# A minibinder against a Photorhabdus immunity protein 63 domain-containing protein

Target sequence: MNISNMLDNYEIQKERNKKLPFENIYAEIRKILNAYDIPMNSFALGIPDCDERYCLHVEDGLWVTYFSERGIRSGLCIFCNVHDAVNFFIWFLLKDKLPEISWKSIDLFKNT

Starting binder: SPPPLTAEERQATIDFALAIPRRERGPVEILERIDEGDVVTMRLRSEDGHEAFVIIDVASYYQ

Predicted starting complex, target first:
Amino acid sequence: MNISNMLDNYEIQKERNKKLPFENIYAEIRKILNAYDIPMNSFALGIPDCDERYCLHVEDGLWVTYFSERGIRSGLCIFCNVHDAVNFFIWFLLKDKLPEISWKSIDLFKNT
Amino acid sequence: SPPPLTAEERQATIDFALAIPRRERGPVEILERIDEGDVVTMRLRSEDGHEAFVIIDVASYYQ
């Protein structure tokens, strides 16, 4: 596939992301985080650059996670698919409660 | 199902994703890259010392 076809796939991916069930995805994230007593004001879903919060949203057809602080994005991670993004997002917020979990593991769903 | 990406196509996908940190921080250096099948993981550093991670499932991005 040439670069022109990759740009076409980018536009297709942006359209797919618009059609994802974002509210269901975000609701499941909130459910998991609430079960571990993560404060609702410590993260933001679908809201870019929400100050003093760990953010998860789509930008340019890609999923991004980062901590937002005075307009600066710290710890920026970029994912092509939502499953990787959600797993990393949840892991990052739970790592203080579950400190044995390592980010360096490629399998983000492994909690042991 | 679509054919596997060539090395050139994988790199084009990575360059596309790199637009996000480049827009925010300027040029980035790839400090580490690990390819495991269709998943590419990179650790990046911008010239101001900020680091970012990119995890790309190139098959999913393509499909």
């Amino acid at each position: 596939m040439n670069i022109s076809n990759m740009l076409d796939n980018y536009e297709i991916q942006k359209e797919r992301n618009k059609k994802l069930p974002f509210e269901n995805i975000y609701a499941e994230i909130r459910k998991i985080l609430n079960a571990y007593d993560i404060p609702m004001n410590s993260f933001a879903l679908g809201i870019p650059d929400c100050d003093e919060r760990y953010c998860l949203h789509v930008e340019d057809g890609l999923w991004v996670t980062y901590f937002s602080e005075r307009g600066i994005r710290s710890g920026l991670c970029i994912f092509c698919n939502v499953h990787d993004a959600v797993n990393f997002f949840i892991w990052f917020l739970l790592k203080d409660k579950l400190p044995e979990i390592s980010w360096k593991s490629i399998d983000l769903f492994k909690n042991t | 199902s679509p054919p596997p990406l060539t090395a050139e196509e994988r790199q084009a996908t990575i360059d596309f994703a790199l637009a996000i940190p480049r827009r925010e921080r300027g040029p980035v250096e790839i400090l580490e890259r690990i390819d495991e099948g269709d998943v590419v993981t990179m650790r990046l550093r911008s010239e101001d010392g900020h680091e970012a991670f990119v995890i790309i499932d190139v098959a999913s991005y393509y499909q």

The site centred on the target's strands around E59 to V64 and R73 to C80. The binder's third strand paired with the backbone of target L76 and I78, while its first helix lay across target L62, V64 and I78 and reached the acidic E59 and D60. All structures and binding changes described here were computed, not observed. Each mutant was compared with its parent, the best design at that point.

## The first helix and the C-terminal loop

R23H replaced a binder arginine that formed salt bridges with target E59 and D60. Predicted binding was sharply down. The mutant could not be placed reliably on the target, probably because the shorter, mostly neutral histidine could not engage the acidic pair.

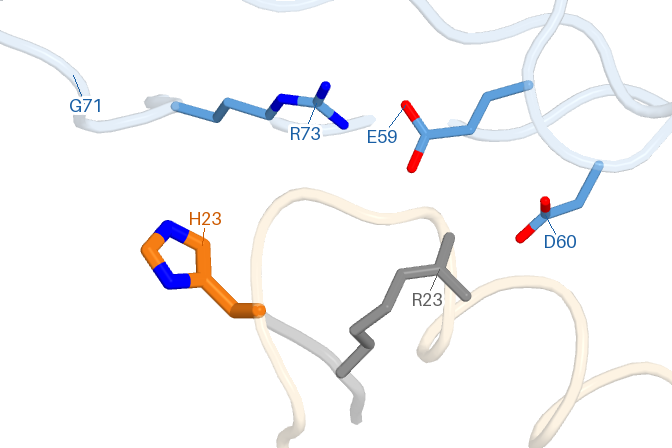
Binder R23H near target E59 and D60, with the old side chain gray, the new one orange and target residues blue. Throughout, dashed lines are the polar contacts of just the one model drawn; the text follows the consensus of the predictions, so the two can differ.

E24A shortened a binder glutamate that rested against target R73. The prediction showed essentially no change from the parent, which was retained. Alanine made no lasting contact, although binder I55 now touched target F88 and binder Y61 touched target N9. The glutamate side chain appeared dispensable.

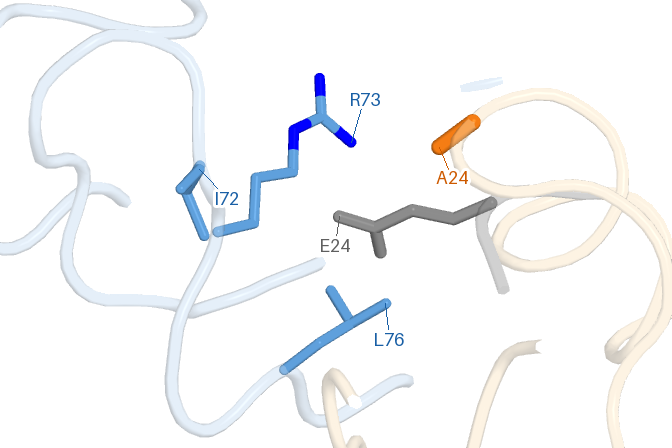
Binder E24A beside target I72, R73 and L76.

F16R and S60K came together. In the binder, helix residue F16 had leaned on target Y10, and loop residue S60 had made a backbone hydrogen bond to target Q13. The pair was predicted to enhance affinity greatly and became the parent. In a shifted pose, binder R16 hydrogen-bonded to the backbone of target D60, binder K60 met target N81 and formed a salt bridge with target D84, and binder Y61 left target L62. Added positive charge plausibly suited these acidic surroundings, but this mutant could not apportion the credit.

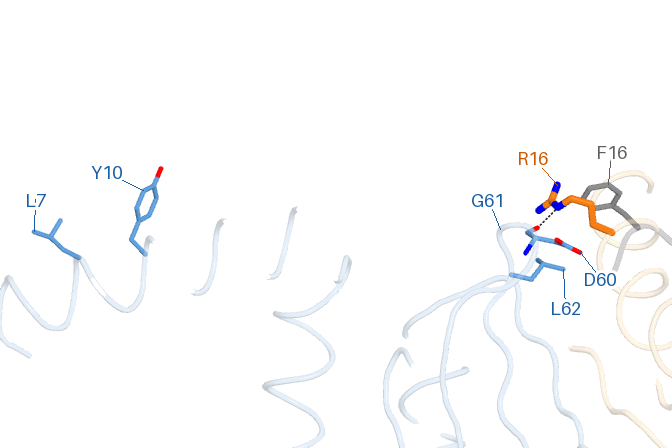
Binder F16R among target Y10, D60, G61 and L62.

A17V enlarged a binder alanine that only grazed target L62 and I78. The call for modelled binding was steeply down. Valine pressed against both residues, while binder P21 lost contact with target L76. A branched side chain may have kept the helix from seating properly.

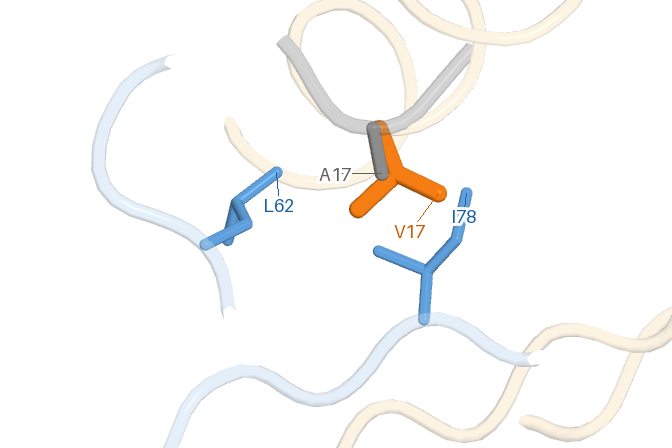
Binder A17V facing target L62 and I78.

R16V removed the binder arginine that bonded to the backbone of target D60. The computed result was a regression from the parent. The pose moved, and valine lay against target Y10 and L62. As with the original phenylalanine, hydrophobic contact seemed a poor substitute for arginine's polar reach.

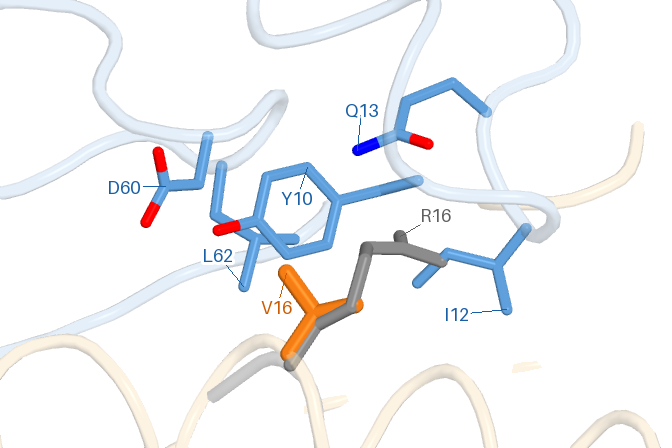
Binder R16V with target Y10, Q13, D60 and L62.

A17V was next combined with R23Y, changing both the binder alanine near target L62 and I78 and the arginine paired with target E59 and D60. The combination was predicted to reduce affinity greatly. No dependable pose emerged. Valine had already been costly alone, so tyrosine's share was uncertain, although losing the charge probably hurt.

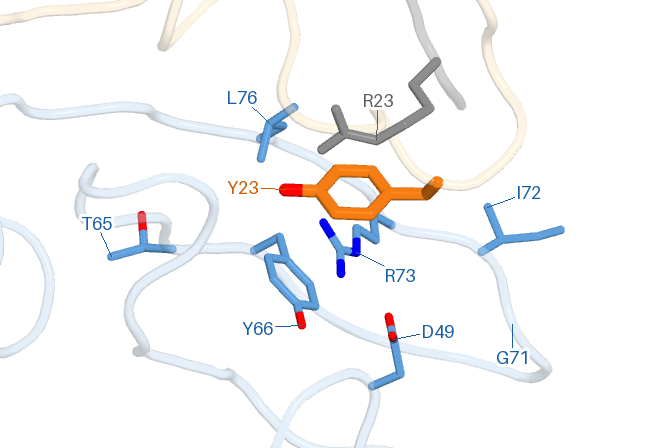
Binder R23Y with target Y66, G71, I72 and R73.

A17G and K60A trimmed the binder alanine that brushed target L62 and I78 and the lysine that engaged target N81 and D84. Predicted binding was down. Glycine stayed in marginal contact, binder A60 made a backbone hydrogen bond to target N81, and binder E24 gained a hydrogen bond to the backbone of target R73. Either a less stable helix or the missing salt bridge could have been responsible.

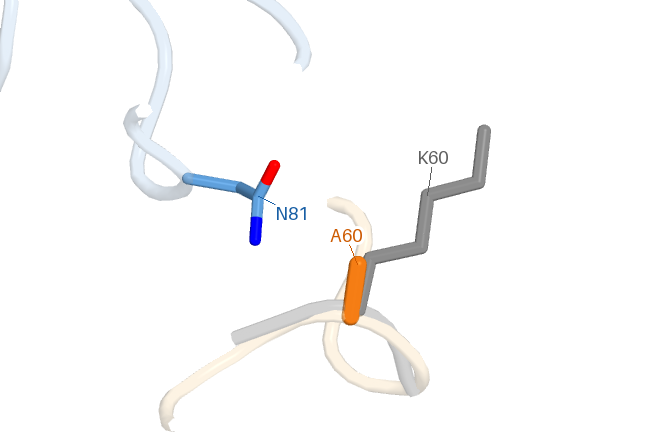
Binder K60A next to target N81.

Q63K changed the binder's terminal residue, which had no persistent target contact in this parent. The prediction was level with the parent, and the substitution was not kept. Lysine found no partner either, as might be expected of an exposed chain end.

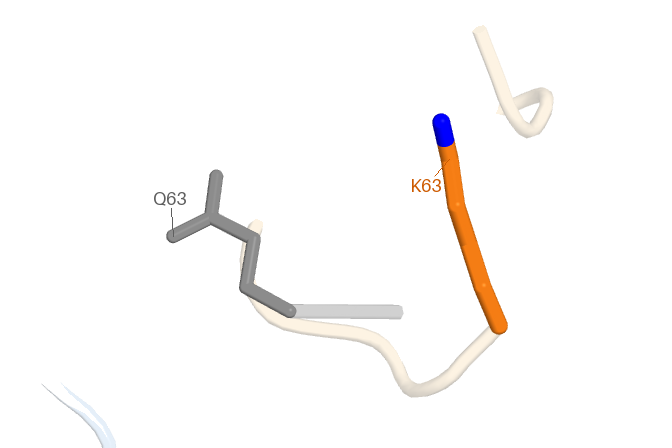
Binder Q63K, with no target residue close enough to draw.

## The helix over target R73, L76 and I78

R25Y replaced a binder arginine that hydrogen-bonded to the backbone of target R73. It was predicted to enhance affinity and was carried forward. Tyrosine preserved that bond and added packing against target L76. Nearby, binder I20 gained contact with target V64, binder P21 moved from target L76 to I78, and binder E24 bonded to the backbone of target R73. The ring probably covered hydrophobic surface and helped settle the helix.

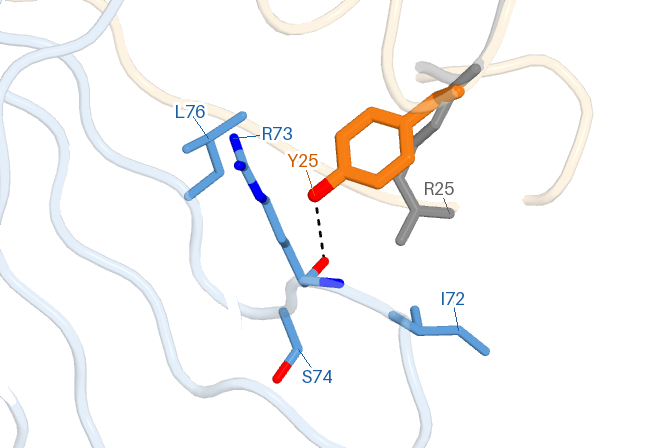
Binder R25Y alongside target R73, S74 and L76.

I20K put a charge in place of the binder isoleucine nestled among target E59, D60, L62, V64 and I78. Computed binding fell sharply. The complex had no trustworthy pose, suggesting that the neighbouring acids could not offset the cost of placing lysine on a hydrophobic patch.

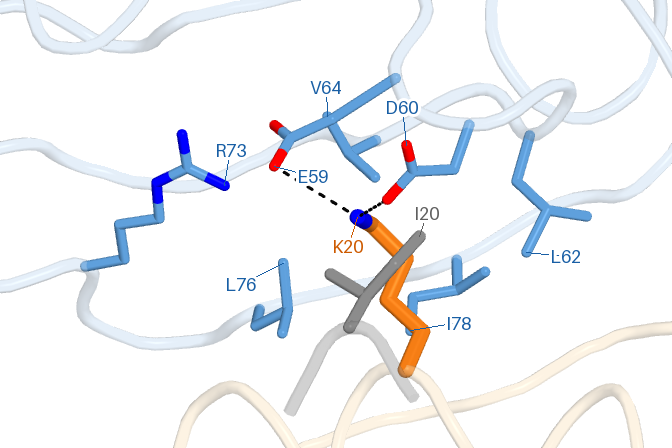
Binder I20K amid target E59, D60, L62, V64 and I78.

I20N exchanged the same isoleucine for a small, neutral polar residue. The prediction was a large regression from the parent. Asparagine hydrogen-bonded to target E59 and touched target I78, but the other packing disappeared, as did the bond from binder E24 to target R73. A polar contact apparently could not repay the lost hydrophobic burial.

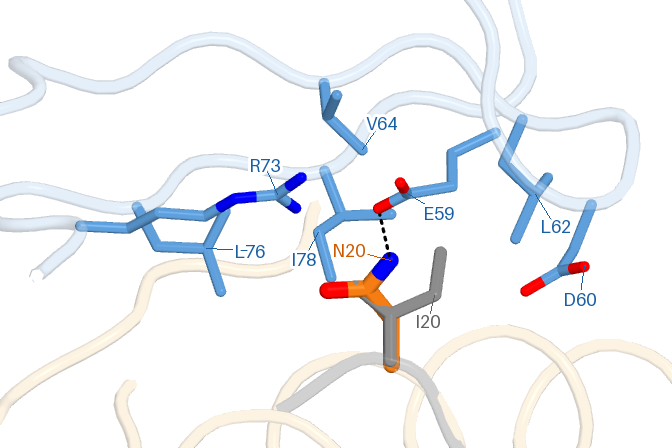
Binder I20N with target E59, L62, V64 and I78.

I20V kept that binder position hydrophobic and branched while removing one carbon. This substitution was modelled as strongly affinity-reducing. Of isoleucine's partners, valine retained only target I78, which implied that reach mattered as well as hydrophobicity.

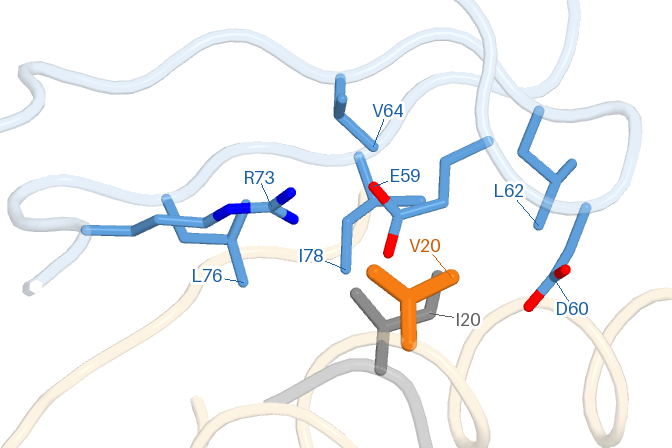
Binder I20V opposite target L62, V64 and I78.

## The third strand and the loop beyond it

K60R altered a binder lysine that, in this parent, simply lay against target N81. Predicted binding was flat, and lysine stayed. The pose shifted and arginine held no stable contact, so the lysine's contact seemed to contribute little in this setting.

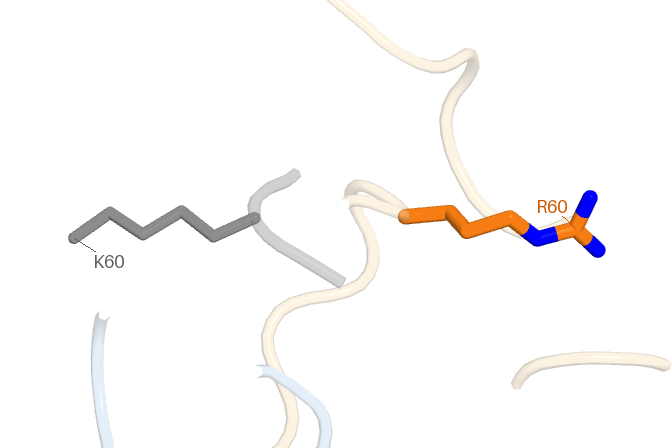
Binder K60R, with no target residue near enough to show.

I55M changed a binder strand residue that paired with the backbone of target I78 and C80 and rested on target F79. The computed result was about equal to the parent, which stood. Methionine kept those contacts and also reached target D84 and W103. The extra contact may have been offset by the cost of ordering a more flexible side chain.

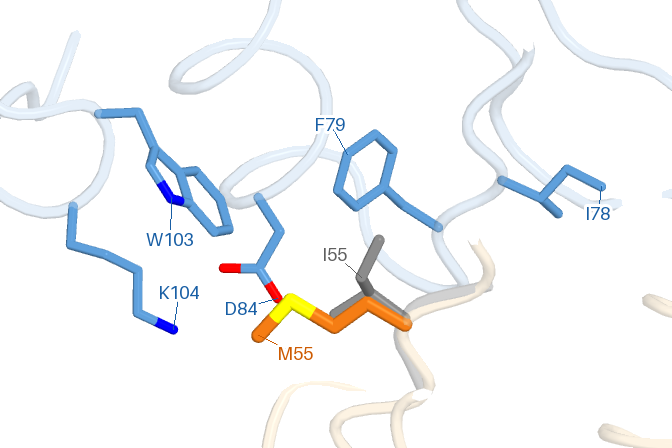
Binder I55M near target I78, F79, D84 and W103.

V58F enlarged a binder loop residue that scarcely reached target C80. It was predicted to raise affinity and became the parent. Phenylalanine had no consistent target contact, and the backbone bond between binder I55 and target C80 was lost. The contacts did not explain the gain.

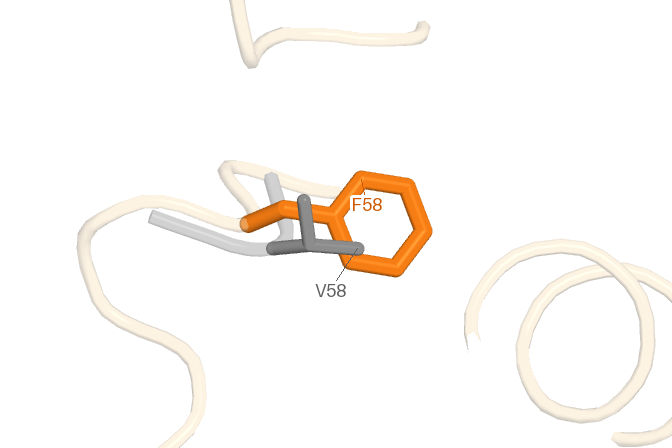
Binder V58F, with no target residue within drawing distance.

I56V and K60H were made together. Binder I56 had packed against target C80, while binder K60 had touched target N81 and paired with target D84, close to the like charge of target K104. Modelled binding was down. Valine still met target C80, and histidine made a backbone hydrogen bond to target N81. Binder I55 regained its bond to target C80, and binder Q63 touched and hydrogen-bonded to target G61. The lost salt bridge or the smaller strand residue may have outweighed these additions.

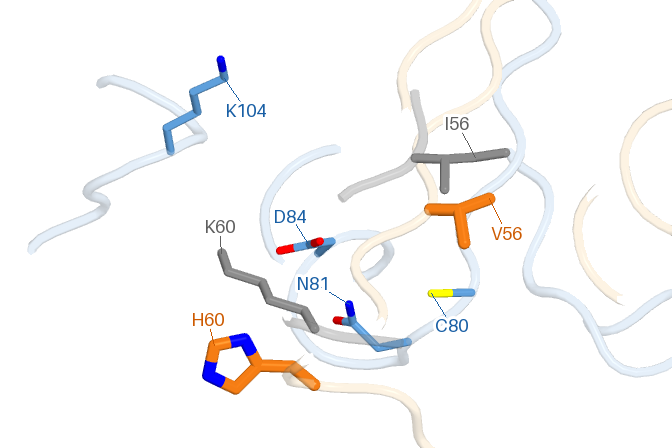
Binder I56V and K60H with target C80, N81, D84 and K104.

## Helix and strand around target I78

I20L moved the branch point of the binder side chain that touched target E59, D60, L62, V64 and I78. The prediction was a step back from the parent. Leucine kept all of these except target V64, and binder E24 lost its bond to the backbone of target R73. The penalty was milder than for other replacements here, consistent with a suitable size but a poorer shape.

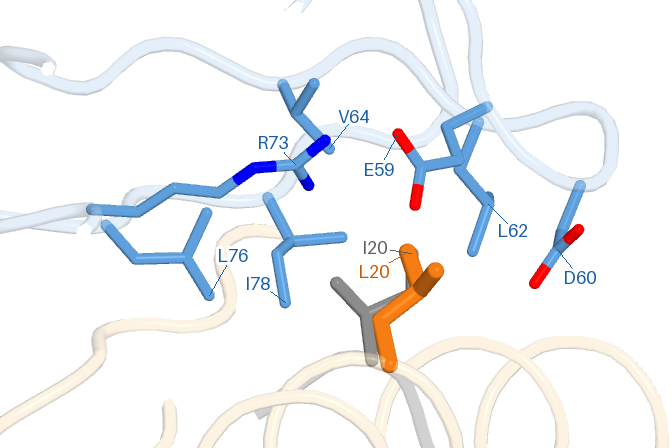
Binder I20L among target E59, L62, V64 and I78.

R16H and I20K changed the binder arginine that contacted target L62 and the D60 backbone, along with the isoleucine over the adjoining hydrophobic patch. Together they were expected to lower affinity greatly. Histidine kept arginine's contacts in a shifted pose. Lysine formed salt bridges with target E59 and D60, but left target L62 and V64 and approached the positive target R73. Binder R23 lost its bridge to target E59, and binder E24 its bond to target R73. Given its effect alone, lysine was the likelier cause.

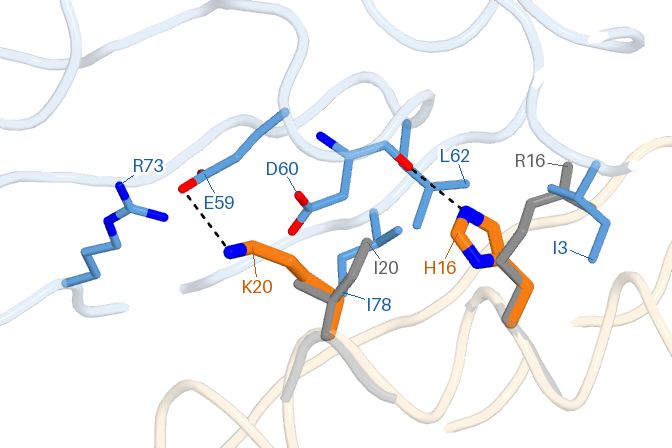
Binder R16H and I20K with target E59, D60, L62, R73 and I78.

F53I and K60W replaced a binder phenylalanine that lay on target C77 and L108 and the lysine beside target N81, D84 and K104. Computed binding was down. Isoleucine preserved the backbone pairing with target L76 and I78 but lost the ring's packing. Tryptophan rested on target N81 and H83 without a salt bridge, and binder E24 lost its bond to the backbone of target R73. Either substitution could have caused the decline.

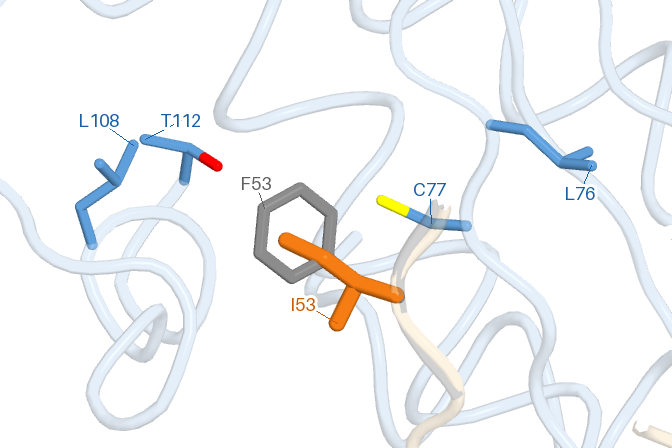
Binder F53I beside target L76, C77, L108 and T112.

## The whole interface

The best design carried F16R, R25Y, V58F and S60K, and was predicted to bind far better than the start, with a confidently modelled interface.

Final binder: SPPPLTAEERQATIDRALAIPRREYGPVEILERIDEGDVVTMRLRSEDGHEAFVIIDFAKYYQ

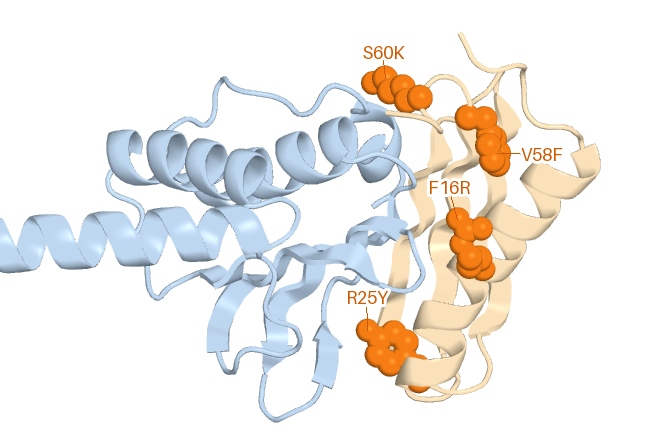
The final complex, with the target pale blue, the binder pale orange and side chains that differ from the start as orange spheres.

The predictions favored a binder strand paired with target L76 and I78, beside a closely fitted helix. On that helix, they preferred isoleucine at 20 to cover target L62, V64 and I78, arginine at 23 for target E59 and D60, arginine at 16 for the target D60 backbone, and tyrosine at 25 for target R73 and L76. Alanine at binder position 17 appeared to leave the necessary room.

Support for binder F53, I56 and K60 was less direct because it came from paired substitutions, and arginine served about as well at 60. Binder F58 was favored for no evident structural reason, while binder positions 24, 55 and 63 tolerated the replacements tried. The changes to avoid in the binder, by these predictions, were added bulk at 17, loss of the positive charge at 23, valine at 16, and a shorter, polar, charged or differently branched side chain at 20.